Interviewer: The target is nitrogen fixation nifHD region GlnB-like protein 2.

Target sequence: MKEVIAIIRPKNMKKTRDVLESLGFPSFNATRVLGRGKQRAIIDEVTIPSPSPEIDEVRGTMRYIPKRMIQITVEDPDVQLVVEAIMKVNHTGKIGDGKIFVCPVDDAMRIRTGDRGTEAL

Starting minibinder: SISVADARELPEAEAKAVVREYFPDHLRLEFGDADPDDFRVRAVQDADGEVLVQVRQGRRMLAVFADDDQ

This is the structural model for those sequences.
């Protein structure tokens, strides 16, 4: 099982959602992100009612570019399909298209120490 | 262009170090006197050292930042 984490342009969010839903993946998180190339700094628009003025000032003076994050957990056979769908919608060949992280999710190993399968021993 | 990378989840202590390095002022301003250790931090990192970091308090996602194609 893998978690697919995609950082994409805000303008492509609707198209990306539509494609993922049409492929049978309607359930995923979507969050605002500030993306930087090799420099790491992001401001997210979280569920906080409003950002503080200091946050807005940082966003206005930084080399941050607003992006969207999509997180979706899928079974291993579906990873390539999801990744290719996101790439197809978001690829222009220009700088700033985004990045996809594919991260293993191994709840069975942690659960083995705690509750499922052979854990009863 | 858009890139794809296999990544691994970092131990939370390393993830917290990433947050302190990149956004110490932002976290302090947003949360007042809250200790950064009161937050859950998750980070994934690829082989080139590029990261995505998520900061939560309880169930609420407070901040996300990532290296991307820039």
């Amino acid at each position: 099982m893998k978690e697919v984490i995609a950082i994409i342009r805000p303008k492509n969010m609707k198209k990306t959602r539509d494609v993922l839903e049409s492929l049978g993946f309607p359930s995923f998180n979507a969050t605002r992100v500030l993306g930087r190339g090799k420099q790491r700094a992001i401001i997210d628009e979280v569920t906080i009612p409003s950002p503080s003025p200091e946050i807005d000032e940082v966003r206005g003076t930084m080399r941050y570019i607003p992006k969207r994050m999509i997180q979706i957990t899928v079974e291993d056979p579906d990873v390539q399909l999801v990744v290719e769908a996101i790439m197809k919608v978001n690829h222009t060949g220009k700088i700033g298209d985004g990045k996809i992280f594919v991260c293993p999710v191994d709840d069975a190993m942690r659960i083995r120490t705690g509750d499922r399968g052979t854990e009863a021993l | 262009s858009i890139s794809v990378a296999d990544a691994r989840e970092l131990p939370e202590a390393e993830a917290k170090a990433v947050v302190r390095e990149y956004f110490p002022d932002h976290l302090r301003l947003e949360f007042g006197d809250a200790d950064p250790d009161d937050f859950r931090v998750r980070a994934v990192q690829d082989a080139d050292g590029e990261v995505l970091v998520q900061v939560r308090q309880g169930r609420r996602m407070l901040a996300v930042f990532a290296d991307d194609d820039q």

Designer: Every structure and outcome here is a model's prediction, not a measurement.

Interviewer: So if I introduce I2R into the binder, does binding go down?

Designer: Yes, predicted binding drops sharply. I2 rests against target M87, H91, D97, G98 and I100, whereas arginine makes only a backbone hydrogen bond to target K99. The pose shifts, and neighbouring binder residues lose contacts. This partly hydrophobic site probably tolerates charge poorly.

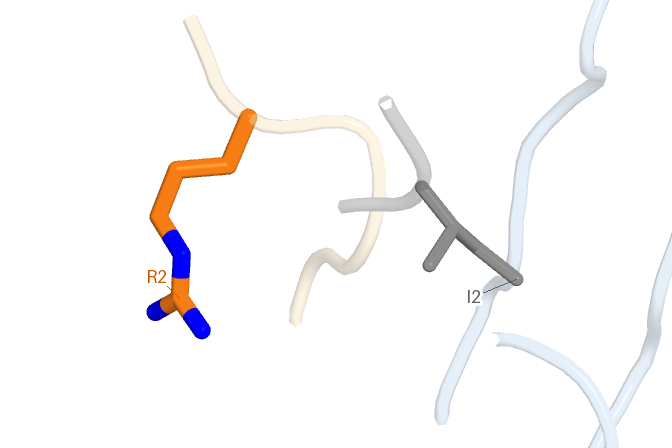
I2R with the old binder overlaid on the new pose, old side chain gray and new orange; target residues, blue elsewhere, are too distant to draw. These views use one predicted model apiece and draw its polar contacts as dashes; some don't hold up in repeat predictions, and the text doesn't count them.

Interviewer: For the A63R variant, which way does binding move?

Designer: Downward, in the prediction. A63 has no steady contact, while arginine reaches target T31, V33 and M69 and pairs with the L34 backbone. However, binder R42 loses its salt bridge to target E3, and binder Q54 its hydrogen bond to target Q71. Those losses may outweigh the gains.

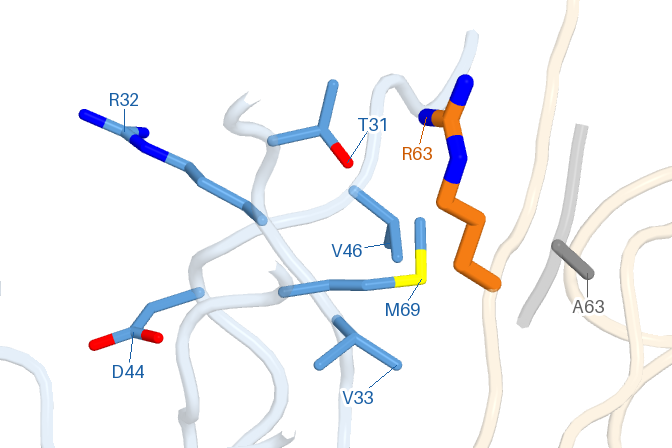
A63R near target T31, V33 and M69.

Interviewer: My colleague thinks V4H/Q54L/D67L binds more poorly than the template, our best design so far. Is that true?

Designer: Yes, predicted binding is far poorer, with no reliable pose. V4 sits against hydrophobic target V83, M87 and I100, which may disfavor polar histidine. Leucine cannot reproduce Q54's hydrogen bond to target Q71, while D67 only grazes the target. No single edit can be blamed.

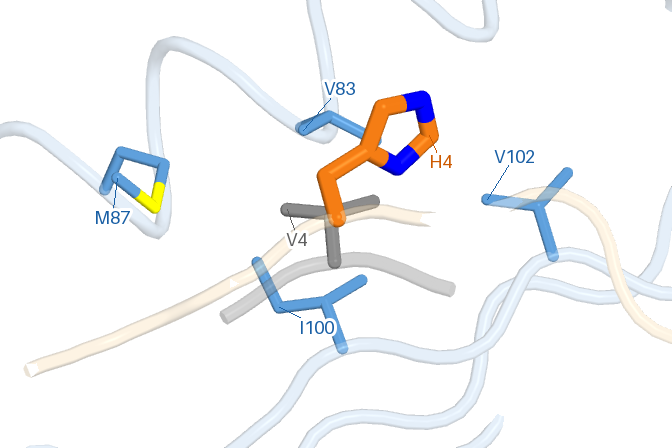
V4H among target V83, M87, I100 and V102.

Interviewer: I'm thinking about F23I/A66D. Worth it?

Designer: Probably not; binding is predicted to fall steeply, and the binder's placement becomes uncertain. Its helix residue F23 lies against target Y64, while A66 touches target I7 and pairs with the R36 backbone. Losing the aromatic ring or putting charge beside isoleucine could each hurt.

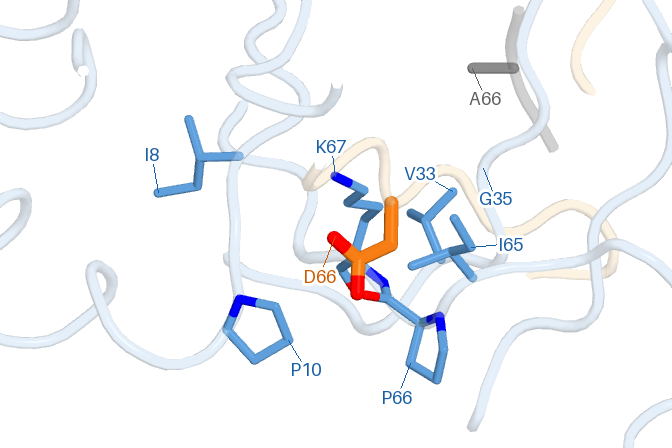
A66D overlaid on the template's pose, near target V33, G35 and K67.

Interviewer: Is I2M/V4L expected to enhance or reduce affinity?

Designer: It is expected to reduce it greatly, leaving no dependable pose. Both original side chains contact target M87 and I100. The replacements remain hydrophobic, so shape is the likelier problem, though this pair cannot show where.

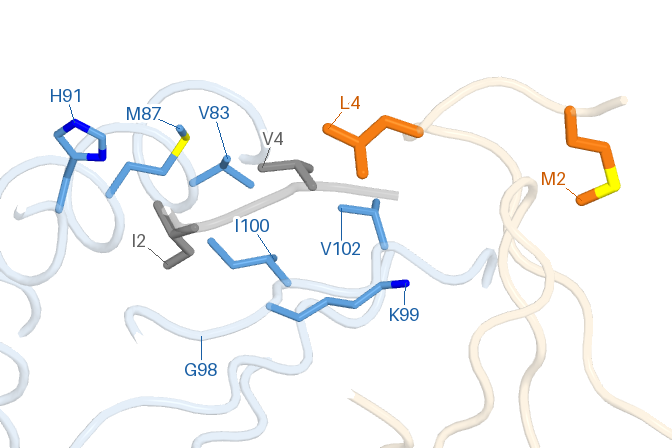
I2M/V4L on the template's pose, near target V83, M87 and I100.

Interviewer: V4L alone: keep or toss?

Designer: Toss; modelled binding is far worse, again without a trustworthy pose, so this edit could account for the previous loss. Since the histidine variant also fares badly, I infer that target V83, M87 and I100 leave little room for anything larger than valine.

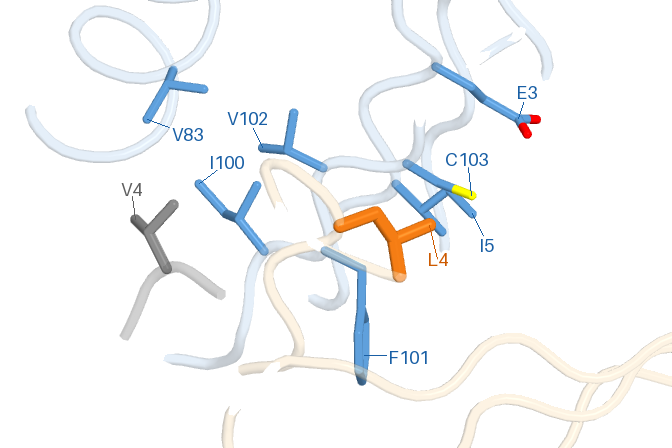
V4L on the template's pose, near target V83, I100 and V102.

Interviewer: If I introduce L52V, does binding go down?

Designer: No, predicted binding goes up, and this becomes the template. On the binder's third strand, valine keeps leucine's contacts with target I5, I7 and F101 but releases M69. Binder D46 gains contact with target F101, while S1 leaves target G93. A shorter hydrophobic side chain may let the sheets settle together better.

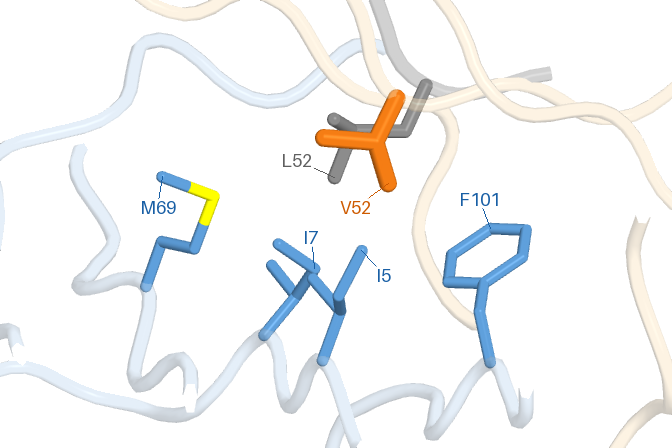
L52V against target I5, I7, M69 and F101.

Interviewer: Which direction does binding take with S3V?

Designer: Steeply downward in the prediction, with no convincing pose. S3, on the first strand, makes backbone hydrogen bonds with target G98 and I100. Valine could in principle make these too, so the contacts don't explain the loss.

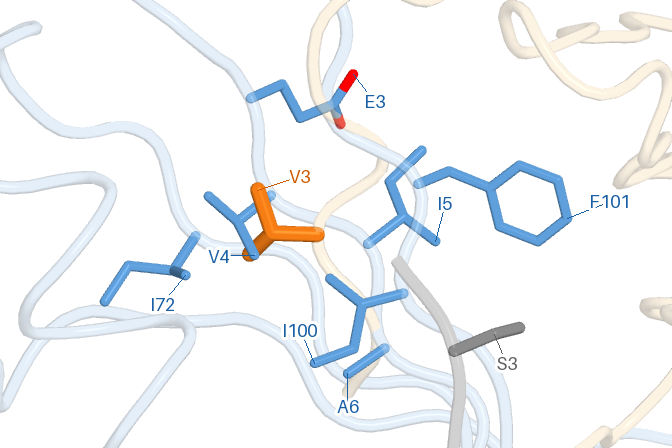
S3V on the template's pose, near target I5, I100 and F101.

Interviewer: My colleague expects A5F to bind more poorly than the template. Do you agree?

Designer: Yes, it is predicted to be weaker. Phenylalanine retains alanine's backbone bonds to target I100 and V102 and adds contact with K99. Binder D69 gains contacts with target G96, but S3 loses its bond to target G98. The ring may disturb how the strand sits.

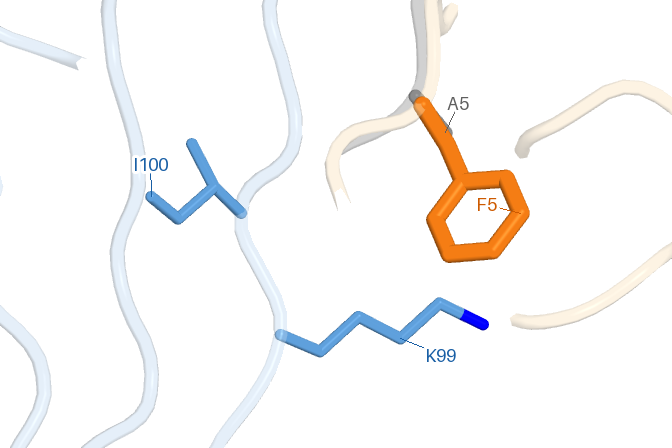
A5F beside target K99 and I100.

Interviewer: Would E50D be worth it?

Designer: Not for binding; little change is expected, and the template stays. The shorter acid on the third strand keeps its packing and salt bridge with target K99 and also touches F101. Preserving the charge pair probably makes the swap tolerable.

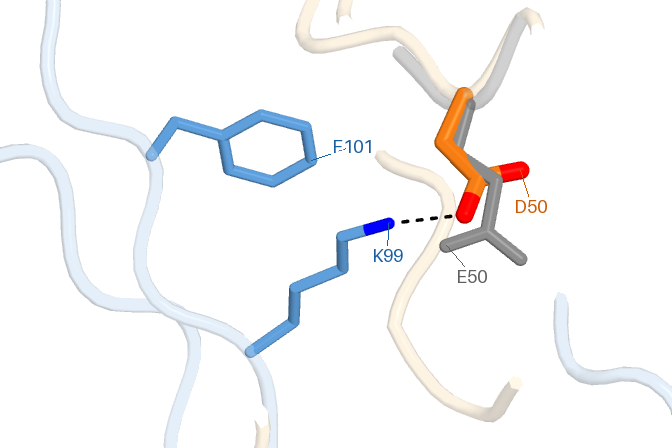
E50D beside target K99 and F101.

Interviewer: Should S3E be affinity-enhancing or affinity-reducing?

Designer: It is expected to be strongly reducing. Glutamate gains a salt bridge to target K99 and keeps the backbone bond to I100, but loses the one to G98. Binder V4 also leaves target M87, and Y22 leaves target R36. Together with S3V, this suggests the position needs a small side chain.

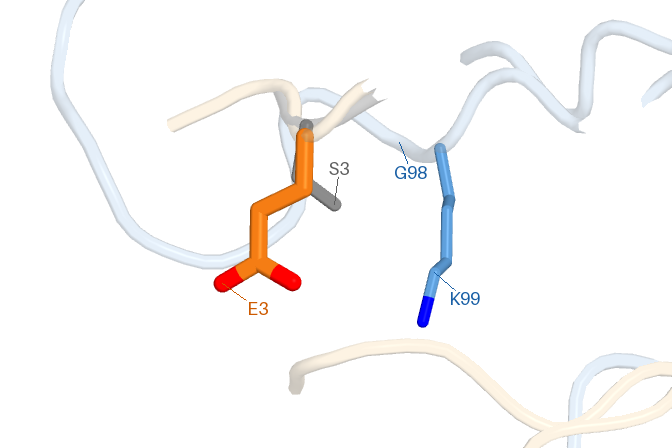
S3E beside target G98 and K99.

Interviewer: D46L: keep or toss, binding-wise?

Designer: Toss; computed binding worsens greatly, and the pose is unresolved. D46, on the second strand, forms a salt bridge with target K99 and touches F101. Leucine could offer packing but cannot pair with lysine, which probably explains the cost.

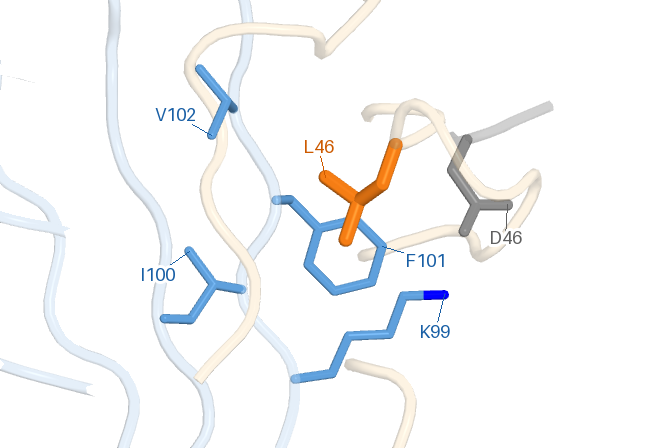
D46L on the template's pose, near target K99 and F101.

Interviewer: And if I introduce I2M/Y22E, does binding drop?

Designer: No, it is predicted to rise, and both edits join the template. Methionine keeps isoleucine's contacts with target M87, D97, G98 and I100 and extends to N90. On the binder's helix, E22 replaces tyrosine's packing against target R36 with a salt bridge. Longer reach or complementary charge could each help, but neither is isolated.

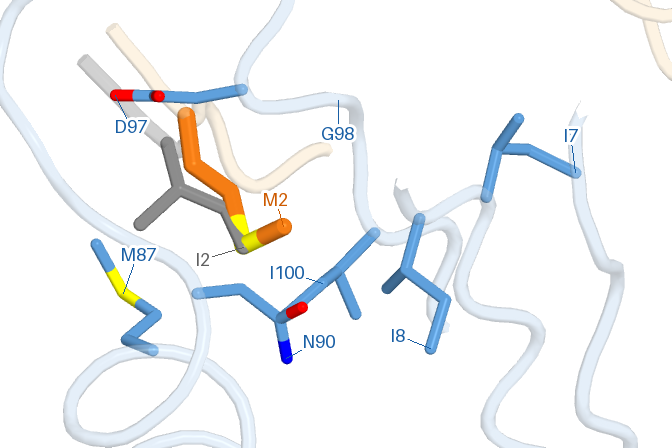
I2M among target M87, N90, D97, G98 and I100.

Interviewer: For H26A, what is the direction of any change?

Designer: There is no clear predicted change, so the template stands. H26, on the helix, only brushes target L34, while alanine meets target Y64. Binder V44 and V52 gain contacts with target F101 and I7, respectively. The histidine appears dispensable.

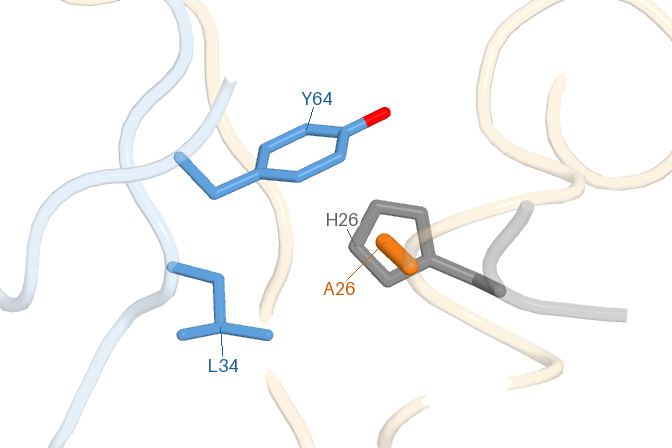
H26A near target L34 and Y64.

Interviewer: Is R8G/R42M/A66E weaker than the template, as my colleague suspects?

Designer: Yes, far weaker in the prediction, with no credible pose. R8 hardly contacts the target, but R42M removes the charge that pairs with target E3. A66E places an acid where alanine meets target I7, on a strand paired with target L34 and R36. That echoes A66D, although neither acid appears alone.

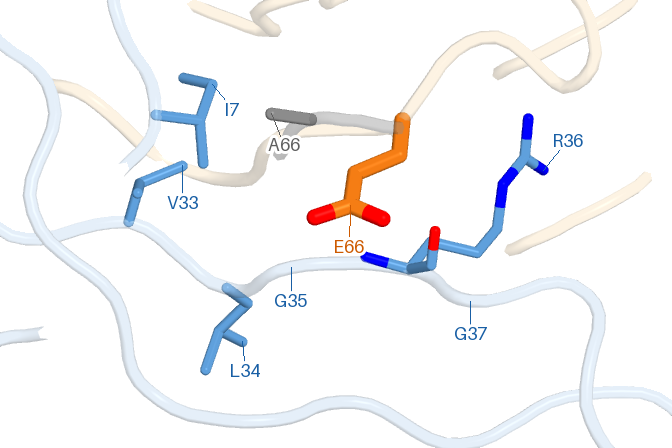
A66E on the template's pose, near target I7, L34 and R36.

Interviewer: I'm considering D6S/F65L/Q70V. Worth it?

Designer: Probably not; predicted binding falls a long way, and the binder cannot be placed reliably. D6 skims target V102, Q70 skims target R36 to K38, and F65 leans on target L34. Losing the ring may matter, but these contacts don't settle the cause.

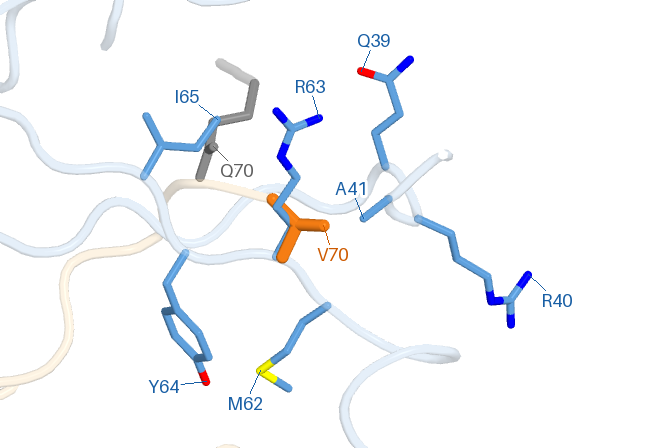
Q70V on the template's pose, near target Q39, R40 and Y64.

Interviewer: Is H26A/E50D/F65W expected to enhance or reduce affinity?

Designer: It is expected to enhance it, and this becomes the template. A26 trades a glancing touch on target L34 for packing on Y64, which binder D25 now also touches and hydrogen-bonds. D50 keeps the salt bridge to target K99 and adds packing there and on F101. W65, like phenylalanine, rests on target L34. H26A and E50D each change little alone, so the gain may come from the larger ring or from the combination.

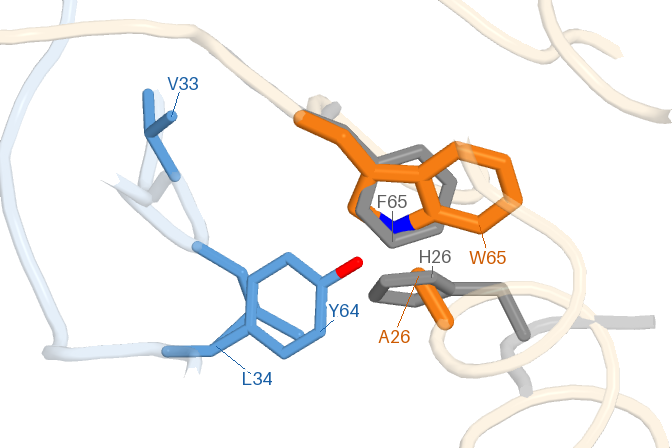
F65W and H26A near target V33, L34 and Y64.

Interviewer: Which design comes out best overall?

Designer: The one carrying I2M/Y22E/H26A/E50D/L52V/F65W. It is predicted to bind far better than the start, with a confidently modelled interface.

Final sequence: SMSVADARELPEAEAKAVVREEFPDALRLEFGDADPDDFRVRAVQDADGDVVVQVRQGRRMLAVWADDDQ

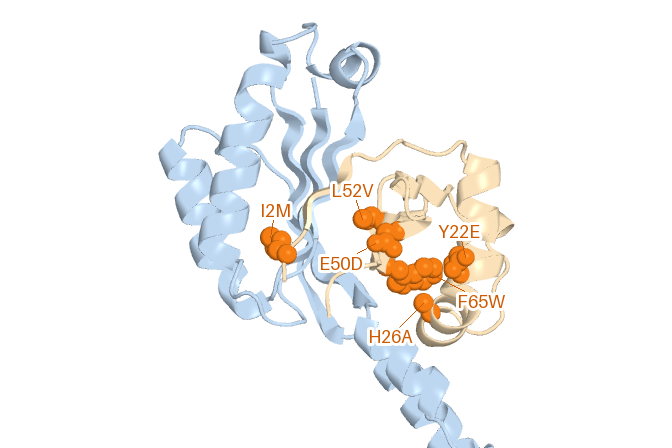
The final complex, target pale blue and binder pale orange, with side chains that differ from the start as orange spheres.

Interviewer: So what does this target want from a binder?

Designer: The predictions favor backbone pairing at two edges: the binder's first strand with target I100 and V102, and its fourth with target L34 and R36. They favor well-fitted hydrophobic side chains on the binder: methionine or isoleucine at 2 and valine at 4 against target M87 and I100, valine at 52 against target I5, I7 and F101, and an aromatic at 65 against target L34.

Around these, they favor complementary charges, with binder acids at 46 and 50 for target K99, an acid at 22 for target R36, and arginine at 42 for target E3. The binder's helix also covers target Y64.

They disfavor arginine at binder positions 2 and 63, extra bulk at 3, 4 and 5, and leucine in place of the acid at 46. Acids at 66 also look risky, though that evidence comes only from combined edits.